The target was TorC, the cytochrome c-type subunit of trimethylamine-N-oxide reductase from Roseobacteraceae.

Target sequence: MDKRPQTVFFPDLAALRRGLVPLMFAISLAAGTARAEPLYASATVPLTDTPGAQATRLAQVAVAAELDRIETRDGYHRVALKAWARAGAEQVLFSLPGKRILAGQIPKQNIGLAEPLESLRDPETGITWNRVSIEGWIPQSAAEPRLDPIWAAAWELFAERCTACHQRRVPEHYTANQWRSLIKVMGPRTGLPKEEQMLILAFLQNHASDTIDQQPKAGARADTDARR

Starting minibinder: MKKKELKDGFYILEQTEYAITMAYLYKGKAYFLDAFKIGEGKYFYLPSLDEFGNEVDKKVKKKIKKKMIKVLKEFLK

Structure prediction before any mutation:
């Protein structure tokens, strides 16, 4: 069934996968440019139109956001950020539909740079969510191939600075959206800069009751570290 | 079986031993209120947020938060 000739017309991006699938046939030419392994932003970082410090900012990538690496040159990665926006409010992107886990932000004038991928209607709220892709460049120094070091840094800050959270609140006891509400109270009490509060929030939201099994990158290596 | 369309009103989206999340659907917008358990029958209520996690406008926030808290307290009785 999966090997059935795909001569049937599909009015979506699936028809373009033939250009990627023949990479195995065209070993001499197409080999090596497709990237399957994700990158993760180690900090909030601009997504730019070209490599280099003088490049124009197209969008902003949030800490811990998953990025598809397309290529690497000149000390920069060319990446795609694929994330979800509420239909009609595409300036703010989330890693999952209906979960307020910031993945990125696109200035209003640049929304047209985001390519639509898919749409989902949330049956609980009736909100339509659109998945989009926006491409650009980030410094290599702002990307990690694994989330482990990002989460280790976040855990250290959380454990040292969130006293009230430390005593009675476990990440898995709350949903990602509940954690976003809690950080409004806990965050100021840490005395940390907003960027570090966002790192703590990203950690908590990705280890929440409704996300711990949906980690965008944990699935790639969960087989070797499955303690659950 | 998916639910097609929800009418305006109040909905309990999540209820655990630690917290409750309620949504208020109103004229194409969604507002959320979280209540966090701090003891037997006691909850701490946080400000209403929109679907993006931002605080609702001050004028709308006051009216919507009070209404949502009242509804949630009746549910918890």
């Amino acid at each position: 069934m999966d090997k059935r000739p795909q001569t049937v017309f599909f009015p979506d991006l699936a028809a373009l996968r033939r250009g990627l699938v023949p990479l195995m046939f065209a070993i001499s030419l197409a080999a090596g440019t497709a990237r399957a392994e994700p990158l993760y932003a180690s900090a909030t970082v601009p997504l730019t139109d070209t490599p280099g410090a003088q490049a124009t900012r197209l969008a902003q990538v949030a800490v811990a956001a998953e990025l598809d690496r397309i290529e690497t040159r000149d000390g920069y990665h060319r990446v795609a950020l694929k994330a979800w926006a509420r239909a009609g409010a595409e300036q703010v992107l989330f890693s999952l539909p209906g979960k307020r886990i910031l993945a990125g932000q696109i200035p209003k004038q640049n929304i047209g740079l985001a390519e639509p991928l898919e749409s989902l209607r949330d049956p609980e709220t009736g909100i339509t969510w659109n998945r989009v892709s926006i491409e650009g460049w980030i410094p290599q120094s702002a990307a990690e191939p694994r989330l482990d070091p990002i989460w280790a840094a976040a855990w250290e800050l959380f454990a040292e600075r969130c006293t009230a959270c430390h005593q009675r609140r476990v990440p898995e006891h709350y949903t990602a959206n509940q954690w976003r509400s809690l950080i409004k109270v806990m965050g100021p009490r840490t005395g940390l800069p907003k960027e570090e509060q966002m790192l703590i929030l990203a950690f908590l939201q990705n280890h929440a009751s409704d996300t711990i099994d949906q980690q965008p990158k944990a699935g790639a290596r969960a087989d070797t570290d499955a303690r659950r | 079986m998916k639910k097609k369309e929800l009418k305006d009103g109040f909905y309990i989206l999540e209820q655990t031993e630690y917290a409750i999340t309620m949504a208020y659907l109103y004229k194409g917008k969604a507002y959320f209120l979280d209540a966090f358990k701090i003891g037997e029958g006691k909850y701490f209520y946080l400000p209403s947020l929109d679907e993006f996690g931002n605080e609702v406008d001050k004028k709308v926030k006051k009216k919507i938060k009070k209404k949502m808290i009242k509804v949630l307290k009746e549910f918890l009785k």

All structures and outcomes described here were computational predictions, and none was tested experimentally.

## Design 1: K3L+D8E

The binder's loop residues K3 and D8 had no consistent target contacts. With K3L+D8E, predicted affinity diminished relative to the parent sequence, here the starting minibinder. No reliable binding mode emerged, and the effects of the two edits could not be separated.

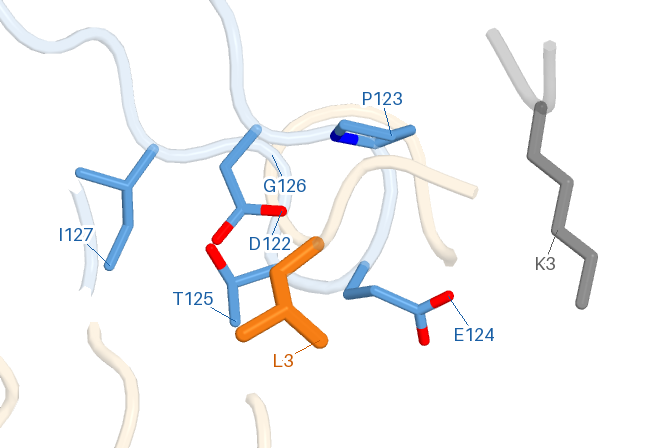
K3L overlaid on the parent pose near target residues D122 to I127, with the old side chain gray, the new one orange and the target blue. Here and below, any dashes link polar atoms that lie close in one sampled model; the text counts only contacts that most of the models share.

## Design 2: T21F

Binder T21, in the third strand, formed a hydrogen bond with target Q178. The T21F substitution reduced predicted affinity, and the complex could not be modelled with confidence. Phenylalanine lacks the hydroxyl for that bond and may also have been too bulky.

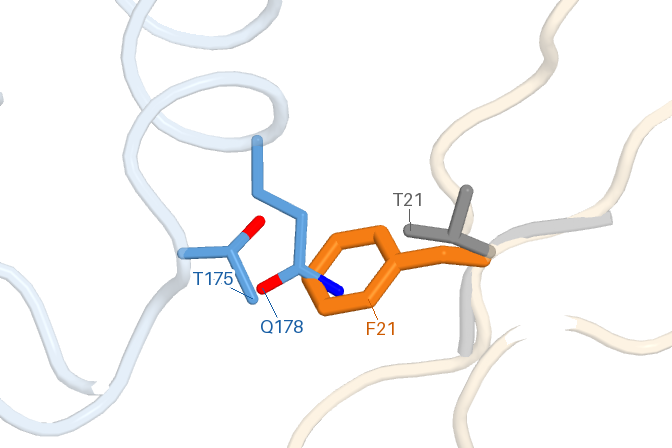
T21F overlaid on the parent pose near target T175 and Q178.

## Design 3: L13K

Binder L13, in the second strand, only grazed target E124. Our model suggested that L13K hindered recognition of the target. The binder's placement became uncertain, so the contacts offered no explanation.

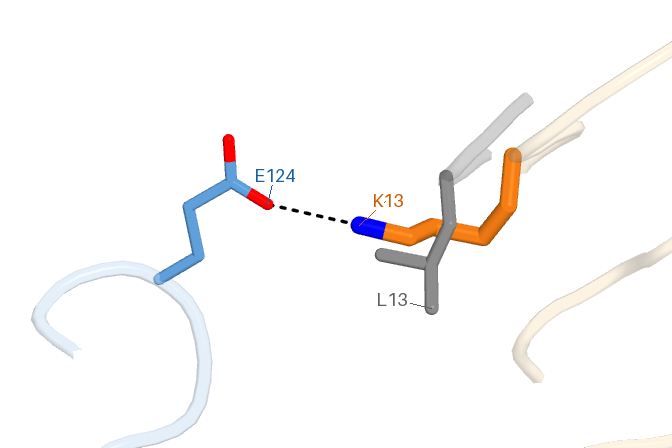
L13K beside target E124.

## Design 4: Y18T

Binder Y18 lay in a loop against target H173 and Y174, forming a hydrogen bond with the histidine. The Y18T variant's predicted engagement with the target faded, leaving no dependable pose. Threonine was probably too short to replace the ring's packing.

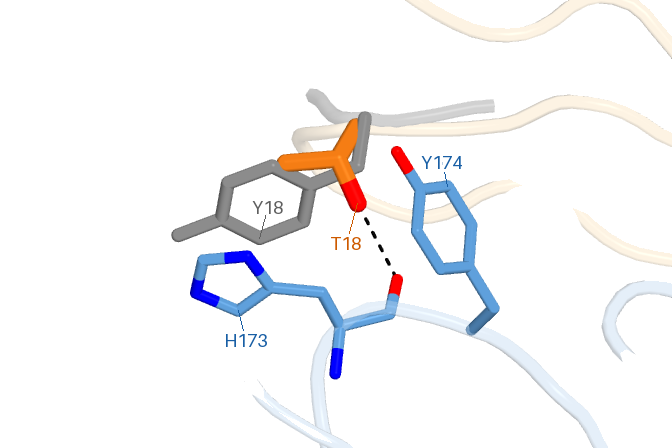
Y18T beside target H173 and Y174.

## Design 5: I20P+F36K

Binder I20 brushed target Q178, while binder F36 rested against target Y174, Q178 and L182. The I20P+F36K variant was predicted to bind more weakly than the parent sequence, with no well-defined docking. Proline could have disrupted the third strand, or lysine could have lost the aromatic packing; neither was tested alone.

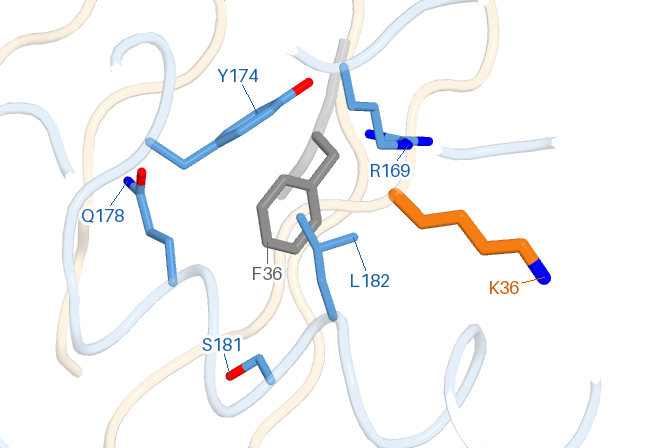
F36K overlaid on the parent pose near target Y174, Q178 and L182.

## Design 6: K4R+L25A

Binder K4 made marginal contact with target R121, and binder L25 leaned on target T125. For K4R+L25A, the modelled interface bound worse, and its geometry was unresolved. Alanine may have left a gap beside T125, although the arginine could also have been responsible.

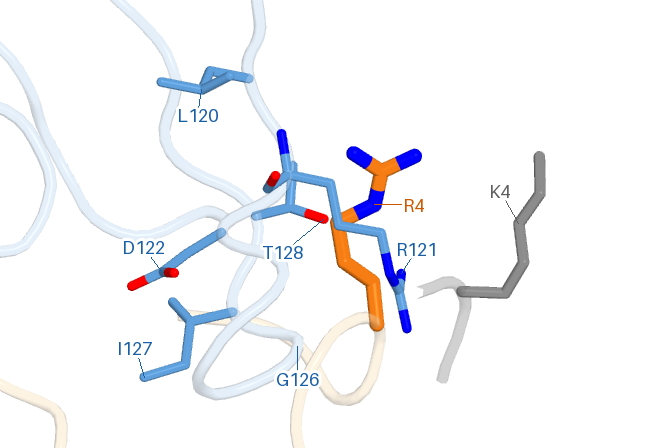
K4R overlaid on the parent pose near target L120, R121 and D122.

## Design 7: A19V

Binder A19, in the third strand, sat against target Y174. With A19V, computed affinity fell below that of the parent sequence. No trustworthy pose was obtained, but the branched valine plausibly crowded a space suited to a methyl group.

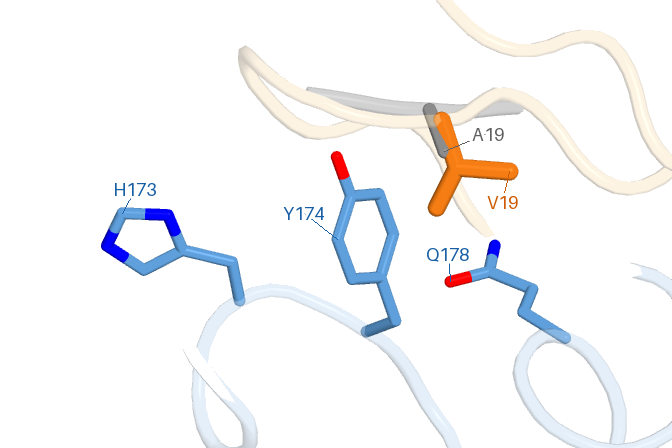
A19V overlaid on the parent pose near target H173, Y174 and Q178.

## Design 8: F10I

Binder F10, in the second strand, had no persistent contact with the target. The F10I substitution lowered predicted affinity and left the binding mode unclear. Direct contacts did not account for this, though the ring may have supported the binder's own fold.

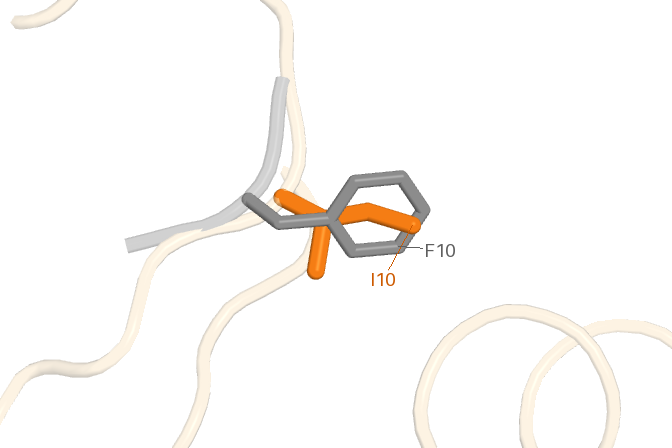
F10I overlaid on the parent pose, with no target residue close enough to be drawn.

## Design 9: K3M

Binder K3, near the N-terminus, had no regular partner on the target. Our model suggested that K3M greatly enhanced recognition, and the variant became the parent sequence.

M3 packed against target E124 in a shifted pose, while binder L6 lost contact with E124 and binder E51 with target I127. The flexible methionine may have fitted along the glutamate's aliphatic portion and favored this arrangement. Hydrophobicity alone was not an established explanation, since leucine had fared poorly here, albeit alongside D8E.

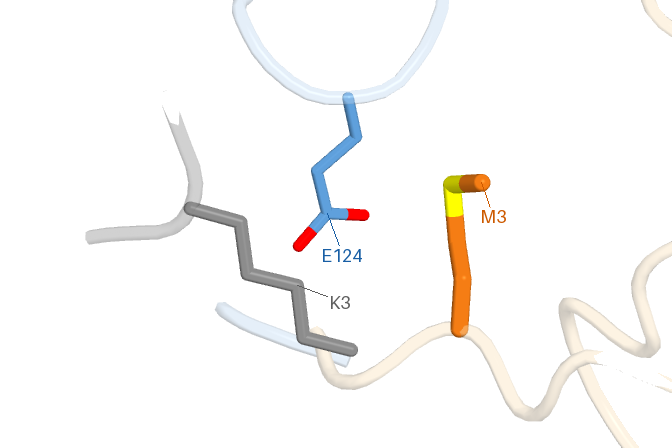
K3M beside target E124, with the previous binder overlaid on the new pose.

## Design 10: N54I

Binder loop residue N54 made no lasting target contact. The N54I variant's predicted engagement with the target intensified, and the edit was carried forward. I54 lay against target R86, probably because the hydrocarbon stretch of arginine offers a packing surface to nonpolar side chains.

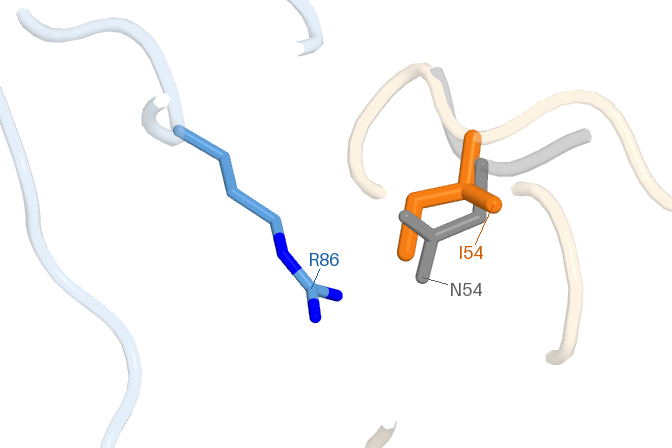
N54I beside target R86.

## Design 11: D34E

Binder D34, in the fourth strand, packed against target Q178 and formed a hydrogen bond with target S181. The D34E variant was predicted to be a much weaker binder than the parent sequence, and it was discarded. E34 kept both interactions, so lost contacts did not explain the result. The extra methylene may have strained the fit against the target helix.

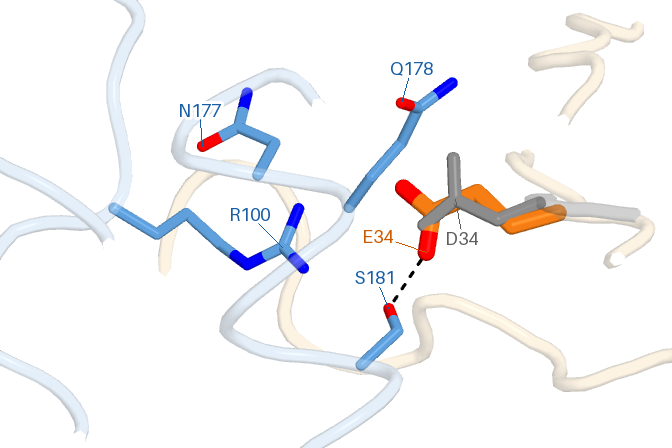
D34E among target R100, N177, Q178 and S181.

## Design 12: L13K+F44Q

In the current parent sequence, binder L13 had no stable target contact, and binder F44, in the fifth strand, lay against target L182. For L13K+F44Q, the modelled interface bound better, and both edits were kept.

K13 formed a salt bridge with target E124, Q44 only skimmed target V185, and binder E51 stopped packing against target R100. The charge pair may have helped, but L13K alone had been unfavorable in design 3. Any benefit therefore seemed to depend on the intervening edits or on F44Q, which might itself have supplied the gain.

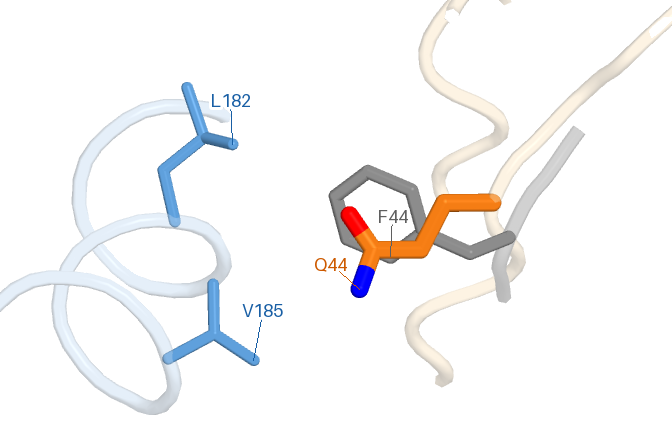
F44Q beside target L182 and V185.

## Design 13: E14D+A30V

Binder E14 rested on target T175, and binder A30 on target T125. With E14D+A30V, predicted affinity stayed about level with the parent sequence, which was retained.

The pose moved, with V30 reaching target T125 and I127, and D14 lightly touching target F9, T175 and Q178. Binder M3 exchanged target E124 for P123, and binder L6 gained target F10 and E124. However, binder K13 lost its salt bridge and binder F52 lost contact with target I127. These gains and losses may have cancelled.

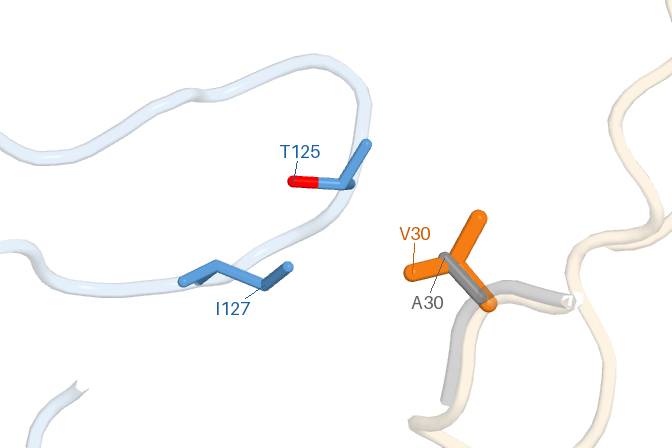
A30V beside target T125 and I127, with the previous binder overlaid on the new pose.

## Design 14: L46I+F75Y

Binder L46, in the fifth strand, contacted target S181, L182 and V185, whereas F75, in the binder's helix, had no sustained target contact. The L46I+F75Y substitutions enhanced predicted affinity, giving a new parent sequence.

I46 packed only against S181, and Y75 remained unengaged, but the backbone of binder P47 gained a hydrogen bond with target K184. The β-branched isoleucine may have repositioned the end of the strand, although an indirect contribution from Y75 could not be excluded.

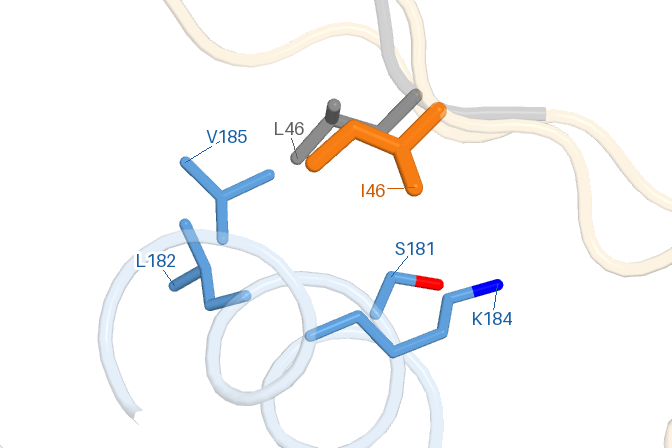
L46I beside target S181, L182, K184 and V185.

## Design 15: Y18F

Binder Y18 still packed against target H173 and Y174, with its hydrogen bond to H173 intact. Our model suggested that Y18F left recognition essentially unchanged, and it was not adopted. F18 preserved the packing without the hydrogen bond. Together with Y18T, this implied that the ring mattered more than the hydroxyl.

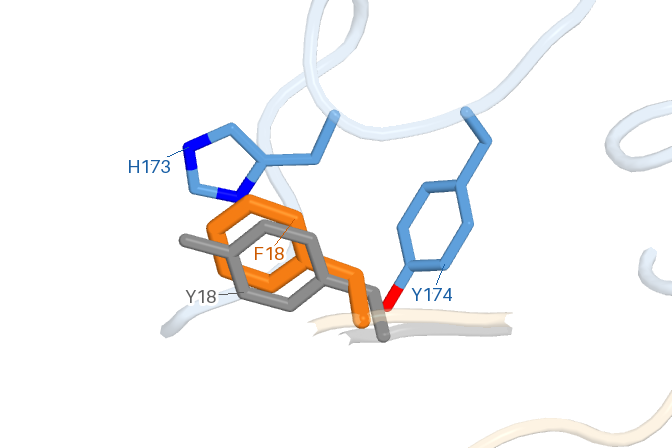
Y18F beside target H173 and Y174.

## Preferences of the target

The best design overall was design 14, carrying K3M+L13K+F44Q+L46I+N54I+F75Y. It had a confidently modelled interface and was predicted to bind far better than the starting minibinder.

Final sequence: MKMKELKDGFYIKEQTEYAITMAYLYKGKAYFLDAFKIGEGKYQYIPSLDEFGIEVDKKVKKKIKKKMIKVLKEYLK

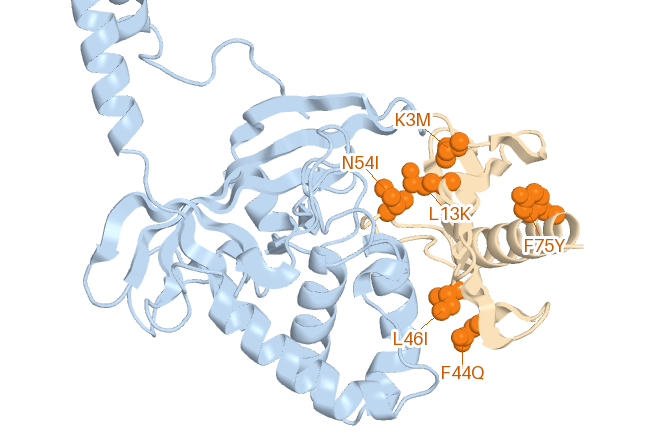
The final complex, with the target pale blue, the binder pale orange and side chains that differ from the start shown as orange spheres.

Along target H173 to K184, the predictions favored an aromatic ring at binder position 18, a small alanine at 19, a hydrogen-bonding threonine at 21 and the short aspartate at 34. Binder F36 and I46 added nonpolar packing, while binder P47 and S48 formed hydrogen bonds with target K184 and S181, respectively.

Around target E124 and T125, the predictions favored methionine at binder position 3, supported by packing from L25 and A30. Lysine at 13 paired with E124, but was favored only in the later background and together with F44Q. Target R86 suited a nonpolar isoleucine at binder position 54. Nearby, binder F52 lay against target R86, F94 and W129, and binder E51 formed salt bridges with target R100 and K184, although neither position was varied.

The predictions argued against enlarging binder positions 19 and 21, removing the rings at 10 and 18, and above all lengthening D34, where even a charge-preserving edit carried a large predicted cost.